Tuning a minibinder against a LysR family regulator

The target, a LysR family transcriptional regulator from Gammaproteobacteria, or possibly one domain of it: MQHELSAISIFVTVVEAGSFVKAAEQLHLTRSAISKNIARLEDQLGVALFKRTTRSLSMTDEGALFYEHSRRALSEISVHDKFHRTLILSGFCLLKIAKIS

The starting design, a 90-residue minibinder: SHILLYMIFQILVEVKPSSSFLKRARRTIFKLALKAGLEPSEEVRNLIIKAVILFIQINQTKEGSKKAKKLEKKLEKTLKKLKKAIKKEQ

Folding the sequences together gives this model.
Amino acid sequence: MQHELSAISIFVTVVEAGSFVKAAEQLHLTRSAISKNIARLEDQLGVALFKRTTRSLSMTDEGALFYEHSRRALSEISVHDKFHRTLILSGFCLLKIAKIS
Amino acid sequence: SHILLYMIFQILVEVKPSSSFLKRARRTIFKLALKAGLEPSEEVRNLIIKAVILFIQINQTKEGSKKAKKLEKKLEKTLKKLKKAIKKEQ
Repeated sequence: MQHELSAISIFVTVVEAGSFVKAAEQLHLTRSAISKNIARLEDQLGVALFKRTTRSLSMTDEGALFYEHSRRALSEISVHDKFHRTLILSGFCLLKIAKIS
Repeated sequence: SHILLYMIFQILVEVKPSSSFLKRARRTIFKLALKAGLEPSEEVRNLIIKAVILFIQINQTKEGSKKAKKLEKKLEKTLKKLKKAIKKEQ
């Protein structure tokens, strides 16, 4: 079910599709749902990821850097990554990260 | 590892901060992690991890308690060190 897509995955899809409309079509979501997910992500992080422009979709400097990090990581992660996302939320991955450091 | 920083970003997005201090700290950690680049040095990476661990610990601690205040000071010091380490490597 597409309802469980992460906000970061939606952000990456918007960047790669080049528009909110195309990303909405690809994800089988409404344009409004895409816009709301992006706005919430920006609010949670405290930064704008897209520039407010009337002509075309463009990223802020933070948006471009965040896309680079996210694209690289997602290309390395399995398609069936629901379990991985749950582990991040549980804090169990944090204990492993702390032990690595 | 690109996966490690991505996991950190997921944590920052999904953890619900309990205070305005934590909301600002999340923003600062996120911006510094972006500036550190895709392949940060071991020193920078370890400082980012320490900052995230402190962020989570503060979020799990009673707001305004002595323990929370001590952890908040540690986080502020860690972020200062992180800023310096990133700048030194640029």

The site is mostly helical. The binder's first helix lies along target Ile8, Leu45, Phe66, His69, Ala73 and Ile77, while its second reaches Gln44, Val47 and Leu65. Every structure and outcome here comes from computer prediction, with nothing measured at the bench.

We begin with Ile53Val, in the binder's third helix, where the isoleucine has no steady hold on the target. Predicted affinity stays about as it is. The smaller valine only grazes target Leu95, and the starting design stays in place.

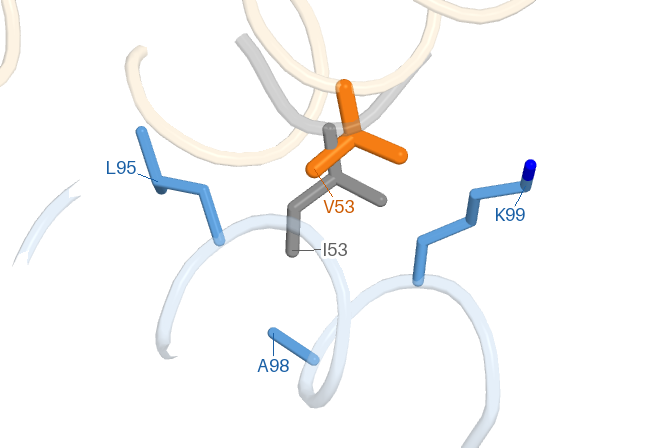
Ile53Val near target Leu95, Ala98 and Lys99, with the old side chain gray, the new one orange and target residues blue. In every panel, a dashed line is a polar contact in that particular model; a bond that most other predictions lack is treated as absent in the text.

Met7Val/Phe9Tyr/Ile11Met changes the first helix. Met7 rests on target Ile88 and Cys93, Phe9 on Phe66 and His69, and Ile11 has no regular partner. With these substitutions, the modelled grip is about the same. In a shifted pose, Tyr9 keeps the ring's contacts and hydrogen-bonds to target His69, Met11 reaches Leu95, and Val7 merely brushes Gly91. Gains and losses may cancel, and nothing carries forward.

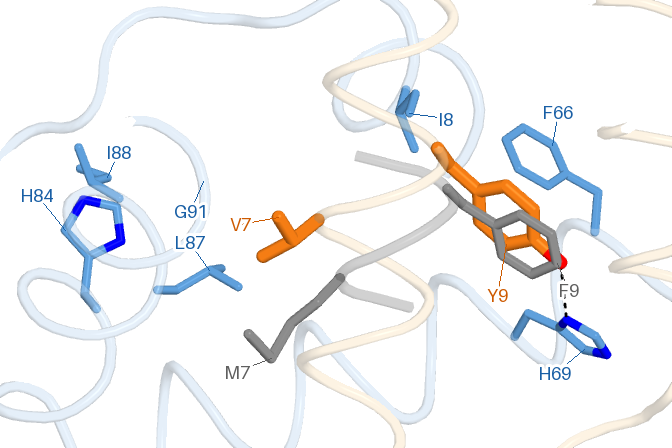
Phe9Tyr and Met7Val with target Phe66, His69, Ile88 and Gly91.

Next comes Met7Ser/Val13Met/Ile56Leu. Besides Met7, this replaces Val13, which sits against target Ile8, Leu41 and Leu45, and Ile56, which makes no lasting contact. The substitutions lower predicted affinity, and the binder has no reliable placement. Serine may be too small and polar for the surface around target Ile88, though methionine could also crowd the site at binder position 13.

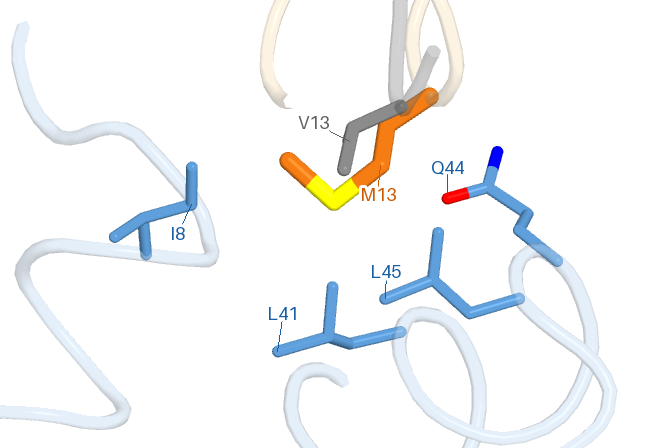
Val13Met among target Ile8, Leu41, Gln44 and Leu45.

In Tyr6His/Arg27Tyr, the outgoing tyrosine nestles among target Ile8, Ser70, Ala73, Leu74 and Ile77, and the arginine leans on Gly46. This design is expected to bind more weakly than the starting one, and its pose is uncertain. Histidine's smaller, more polar ring plausibly fills that mostly hydrophobic hollow poorly, but either substitution could be responsible.

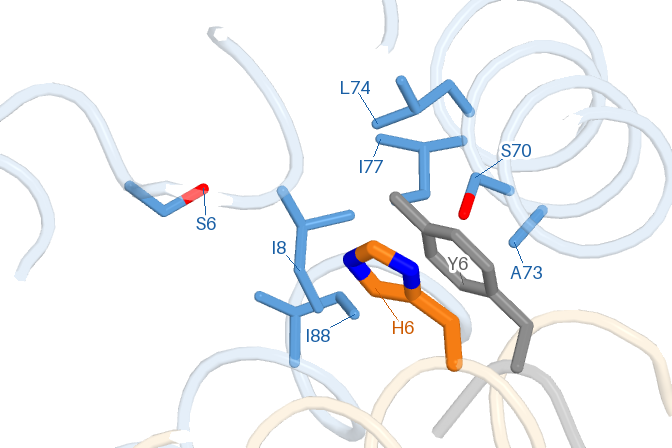
Tyr6His with target Ile8, Ser70, Ala73, Leu74 and Ile77.

Phe9Leu/Leu38Pro/Asn46Lys replaces the ring beside target Phe66 and His69, a loop leucine that also touches His69, and an asparagine with no consistent contact. The set sharply weakens predicted affinity, leaving no trustworthy pose. Proline restricts the backbone and might distort the loop, so we cannot pin the loss on Leu9.

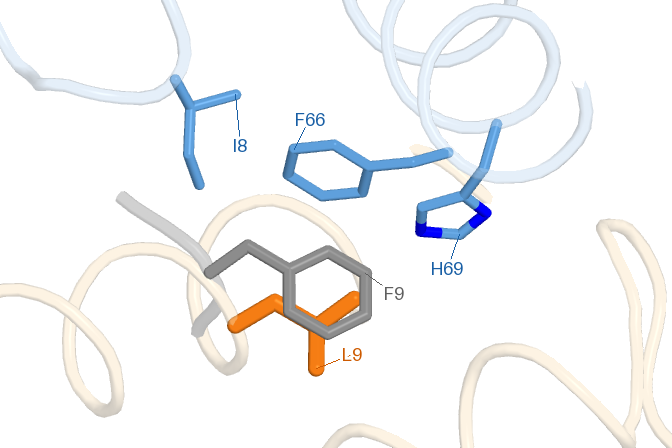
Phe9Leu beside target Ile8, Phe66 and His69.

Tyr6Trp/Ala33Arg swaps the tyrosine in the hollow and an alanine that just skims target His69. The binder is predicted to hold on about as well as before. The pose moves: Trp6 keeps target Ser70, Ala73 and Ile77 but trades Ile8 and Leu74 for Ile88, and Arg33 hydrogen-bonds to His69. A larger ring seems tolerated, but the starting design remains the reference.

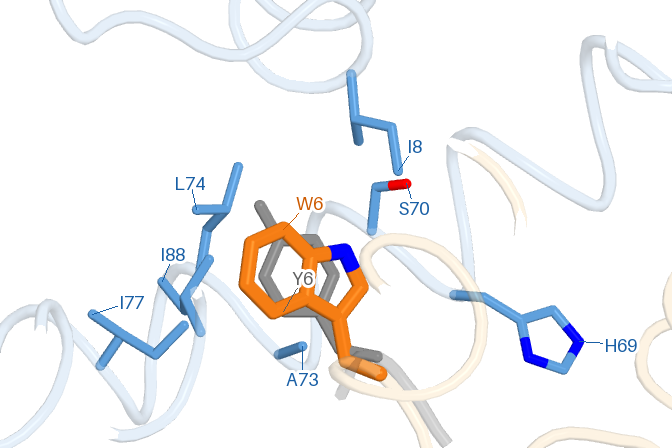
Tyr6Trp with target Ser70, Ala73, Ile77 and Ile88.

Ile56Val trims a third-helix residue that has no stable target partner. Computed affinity is essentially unchanged. Val56 meets target Leu95, apparently too peripheral a contact to matter, and the substitution is set aside.

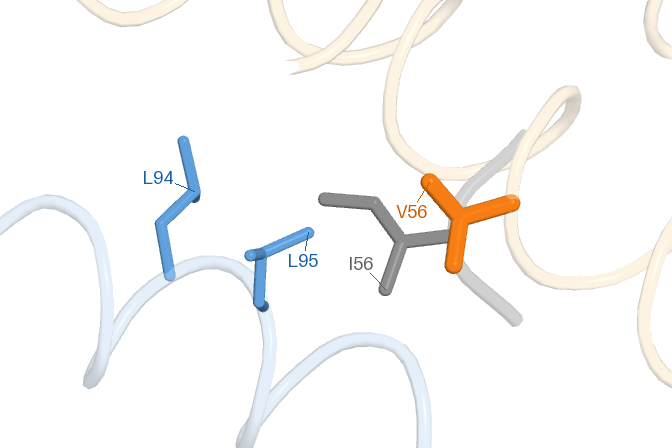
Ile56Val near target Leu94 and Leu95.

Phe9Val, on its own, removes the ring lying against target Phe66 and His69. This design is predicted to bind more strongly than the starting one and becomes the best design so far. Val9 touches target Ile8, Leu45 and Phe66, and the shifted pose brings binder Leu5 onto Phe66 while drawing Val13 away from Leu41 and Leu45. A compact side chain probably lets the helix settle differently. The earlier leucine was also smaller than phenylalanine, but its companions may have masked any benefit.

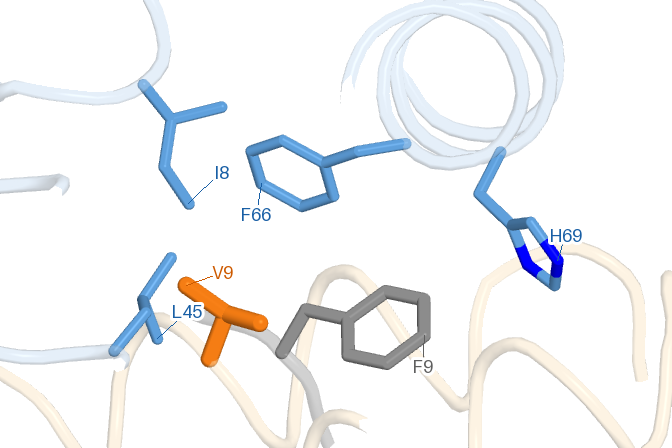
Phe9Val with target Ile8, Leu45, Phe66 and His69.

On that base, Leu5Tyr/Met7Ile/Gln10Leu alters Leu5, against target Phe66 and His69, Met7, now only brushing Ile88 and Gly91, and Gln10, against Ile8. Predicted affinity drops steeply, and no dependable pose emerges. Tyrosine might put bulk back near the spot that Phe9 vacated, although the three effects cannot be separated.

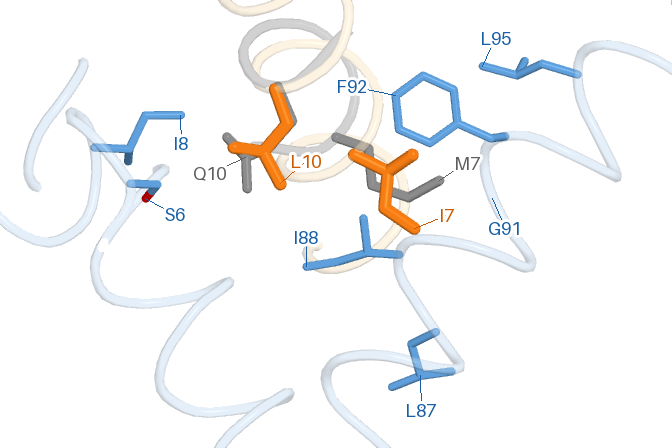
Met7Ile and Gln10Leu with target Ile8, Ile88 and Gly91.

Now take Leu4Phe/Val13Leu/Ile49Glu. Leu4 and Ile49 lack steady contacts, while Val13 touches target Gln44 and hydrogen-bonds to it through the backbone. With these substitutions, the modelled grip is better, and all three are kept. Leu13 reaches target Leu41, Gln44 and Leu45, Glu49 meets Leu94, and Phe4 still has no regular partner. Leucine's extra length likely recovers the hydrophobic contact that Val13 had lost, though it is not tested alone.

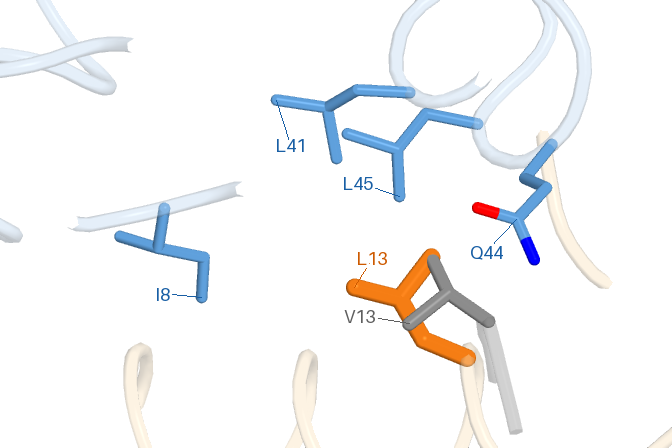
Val13Leu among target Ile8, Leu41, Gln44 and Leu45.

Ile3Arg/Met7Tyr replaces Ile3, resting on target Ala73 and Glu76, and Met7, now on Leu87 and Ser90. The pair lowers predicted affinity and is dropped. Arg3 hydrogen-bonds to the backbone of target Glu76 and touches Ile77, and Tyr7 meets Ile88, but binder Ile11 loses Gly91 and Leu94. The bulkier side chains may ease the helix away from that stretch of the target.

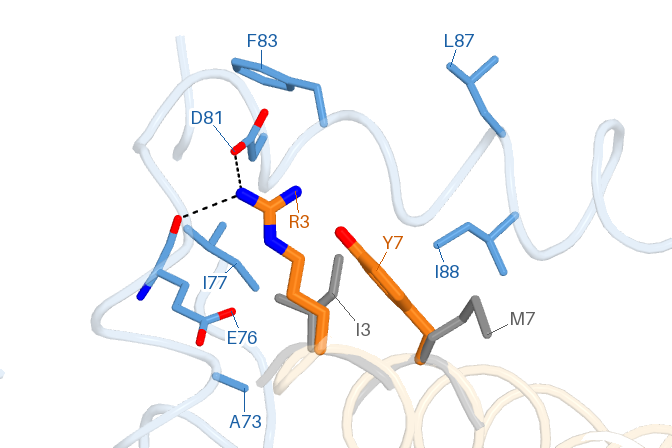
Ile3Arg and Met7Tyr with target Ala73, Glu76, Ile77 and Ile88.

Phe30Met/Gln60Asn changes the second-helix ring set among target Leu45, Val47 and Phe66, plus a glutamine at the fringe of Ala98 and Lys99. This design is expected to bind far more weakly than the best design so far, and it cannot be placed with confidence. Phe30 is the likelier cause, since a flexible methionine would not reproduce its broad, flat face.

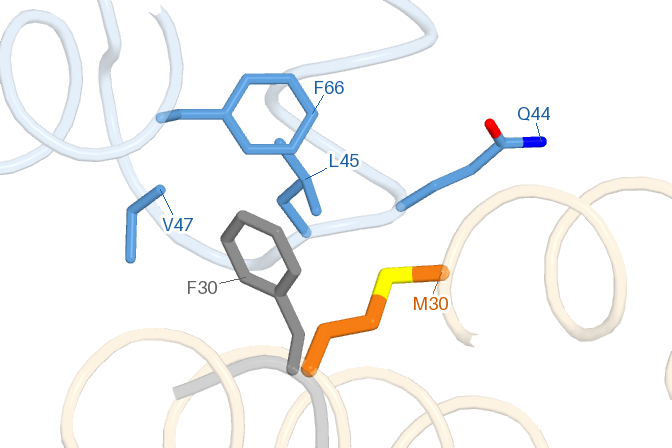
Phe30Met with target Leu45, Val47 and Phe66.

Ile53Asp/Ile58Val returns to the third helix, where Ile53 now lies against target Leu94, Ile97 and Ala98, and Ile58 makes no persistent contact. The pair improves predicted affinity and carries forward. Asp53 retains only target Ile97, and Val58 picks up nothing steady, so the contacts do not explain the gain.

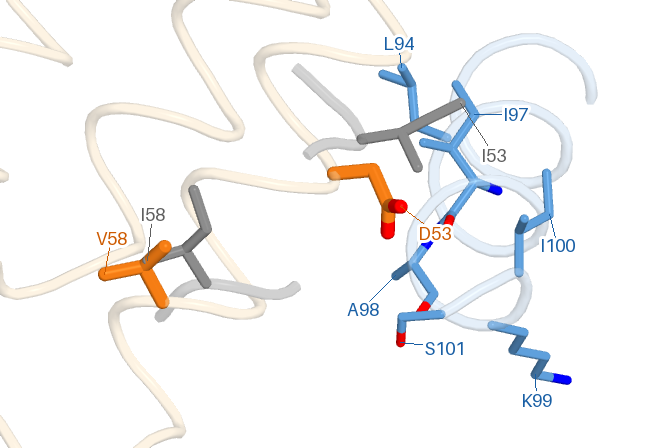
Ile53Asp and Ile58Val near target Leu94, Ile97 and Ala98.

In Ile3Val/Phe30Tyr/Leu38Ala, Ile3 starts out against target Ala73, Glu76 and Thr86, Phe30 in its hydrophobic patch, and Leu38 against Glu68, His69 and Arg72. With these substitutions, the predicted grip is much worse and the pose is unresolved. Two side chains shrink and the third brings a hydroxyl into nonpolar surroundings, any of which could be costly.

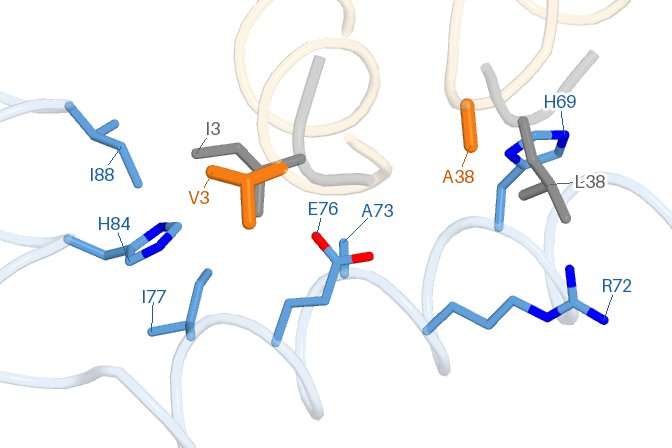
Ile3Val and Leu38Ala with target His69, Arg72, Ala73 and Glu76.

Leu34His/Ile56Thr replaces a leucine tucked against target Glu62, Leu65 and Phe66, and an isoleucine that only grazes Ala98. Computed affinity falls a long way, with no convincing pose. The polar histidine is the main suspect, as target Leu65 and Phe66 offer it a greasy surface, although threonine could also unsettle the third helix.

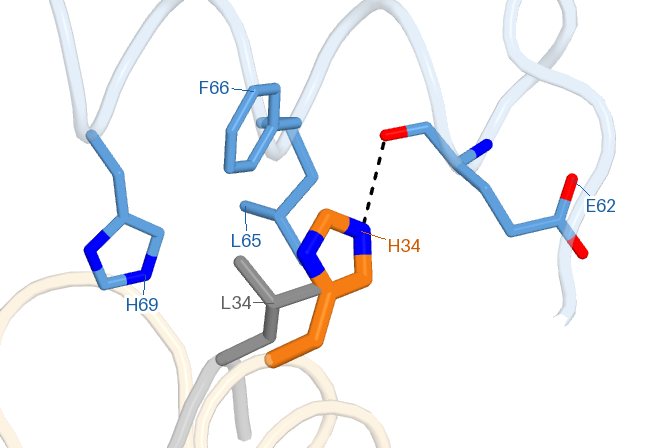
Leu34His with target Glu62, Leu65, Phe66 and His69.

Leu5Ile/Thr28Lys/Leu34Ile changes that same Leu34, along with Leu5, beside target His69, and Thr28, which has no steady partner. This design is predicted to bind more strongly than the best design so far and takes its place. Ile34 keeps the old contacts and adds target His69, including a backbone hydrogen bond. Ile5 stays on His69 and Lys28 remains uninvolved, while the shifted pose brings binder Ile3 onto target Ile88 and Met7 onto Leu89. Changing shape while staying hydrophobic may improve the fit, but the credit belongs to the set.

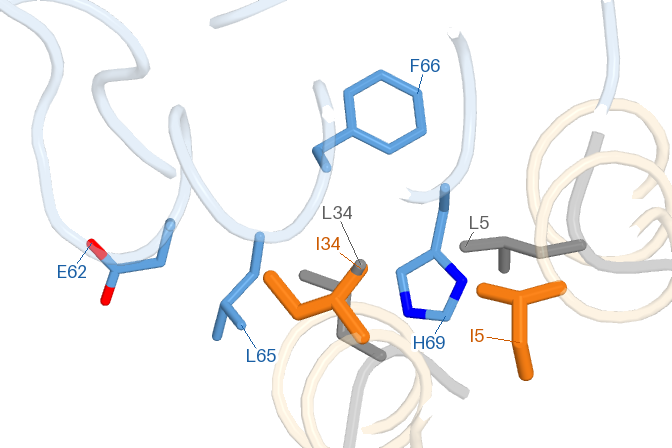
Leu34Ile and Leu5Ile with target Glu62, Leu65, Phe66 and His69.

Leu13Ala/Glu14Asp/Ala33Leu alters Leu13, enclosed by target Ile8, Leu41, Gln44 and Leu45, Glu14, in a salt bridge with Lys96, and Ala33, at the edge of His69. The set greatly weakens predicted affinity, and the binder's position becomes unreliable. Alanine would leave a gap, the shorter aspartate may not reach the lysine, and leucine could crowd the histidine.

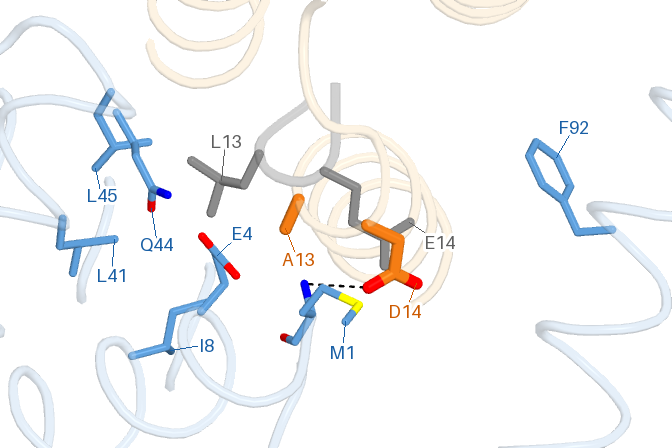
Leu13Ala and Glu14Asp with target Ile8, Leu41, Leu45 and Phe92.

The best design overall therefore combines Phe9Val, Leu4Phe/Val13Leu/Ile49Glu, Ile53Asp/Ile58Val and Leu5Ile/Thr28Lys/Leu34Ile. It is predicted to bind far better than the starting design, with a confidently modelled interface.

Its sequence: SHIFIYMIVQILLEVKPSSSFLKRARRKIFKLAIKAGLEPSEEVRNLIEKAVDLFIQVNQTKEGSKKAKKLEKKLEKTLKKLKKAIKKEQ

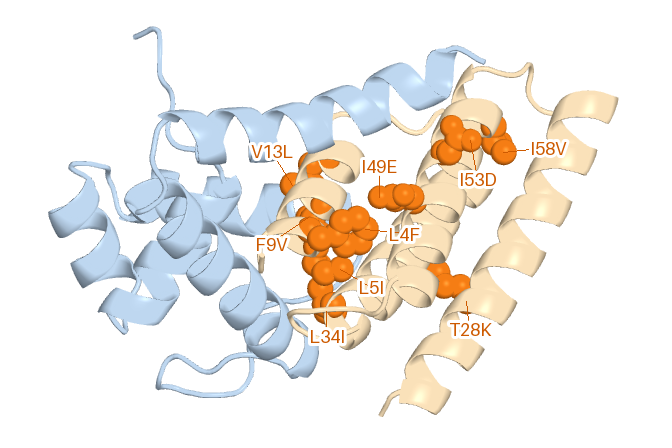
The whole final complex, with the target pale blue, the binder pale orange and side chains that differ from the start as orange spheres.

Against this target, the predictions favor well-fitted hydrophobic side chains on the binder's first two helices. They point to a large aromatic at position 6, over target Ala73 and Leu74, a compact valine at 9 beside Phe66, and leucine at 13 against Leu41 and Leu45. They also favor phenylalanine at 30, on target Leu45, Val47 and Phe66, and an aliphatic residue such as isoleucine at 34, on Leu65 and Phe66. Binder Ile3, Ile5, Met7 and Leu38 extend this surface. At its edges, binder His2 hydrogen-bonds to target Arg72 and Glu76, Glu14 pairs with Lys96, and Arg26 bonds to the backbone of Gln44.

The predictions discourage histidine at binder positions 6 and 34, alanine at 13, and replacing Phe30 or Leu38, though each of these warnings comes from designs with several substitutions. Extra hydrogen bonds do not guarantee a predicted gain, and the clearest single lesson is that a smaller side chain, as at position 9, can suit this surface better than a large one.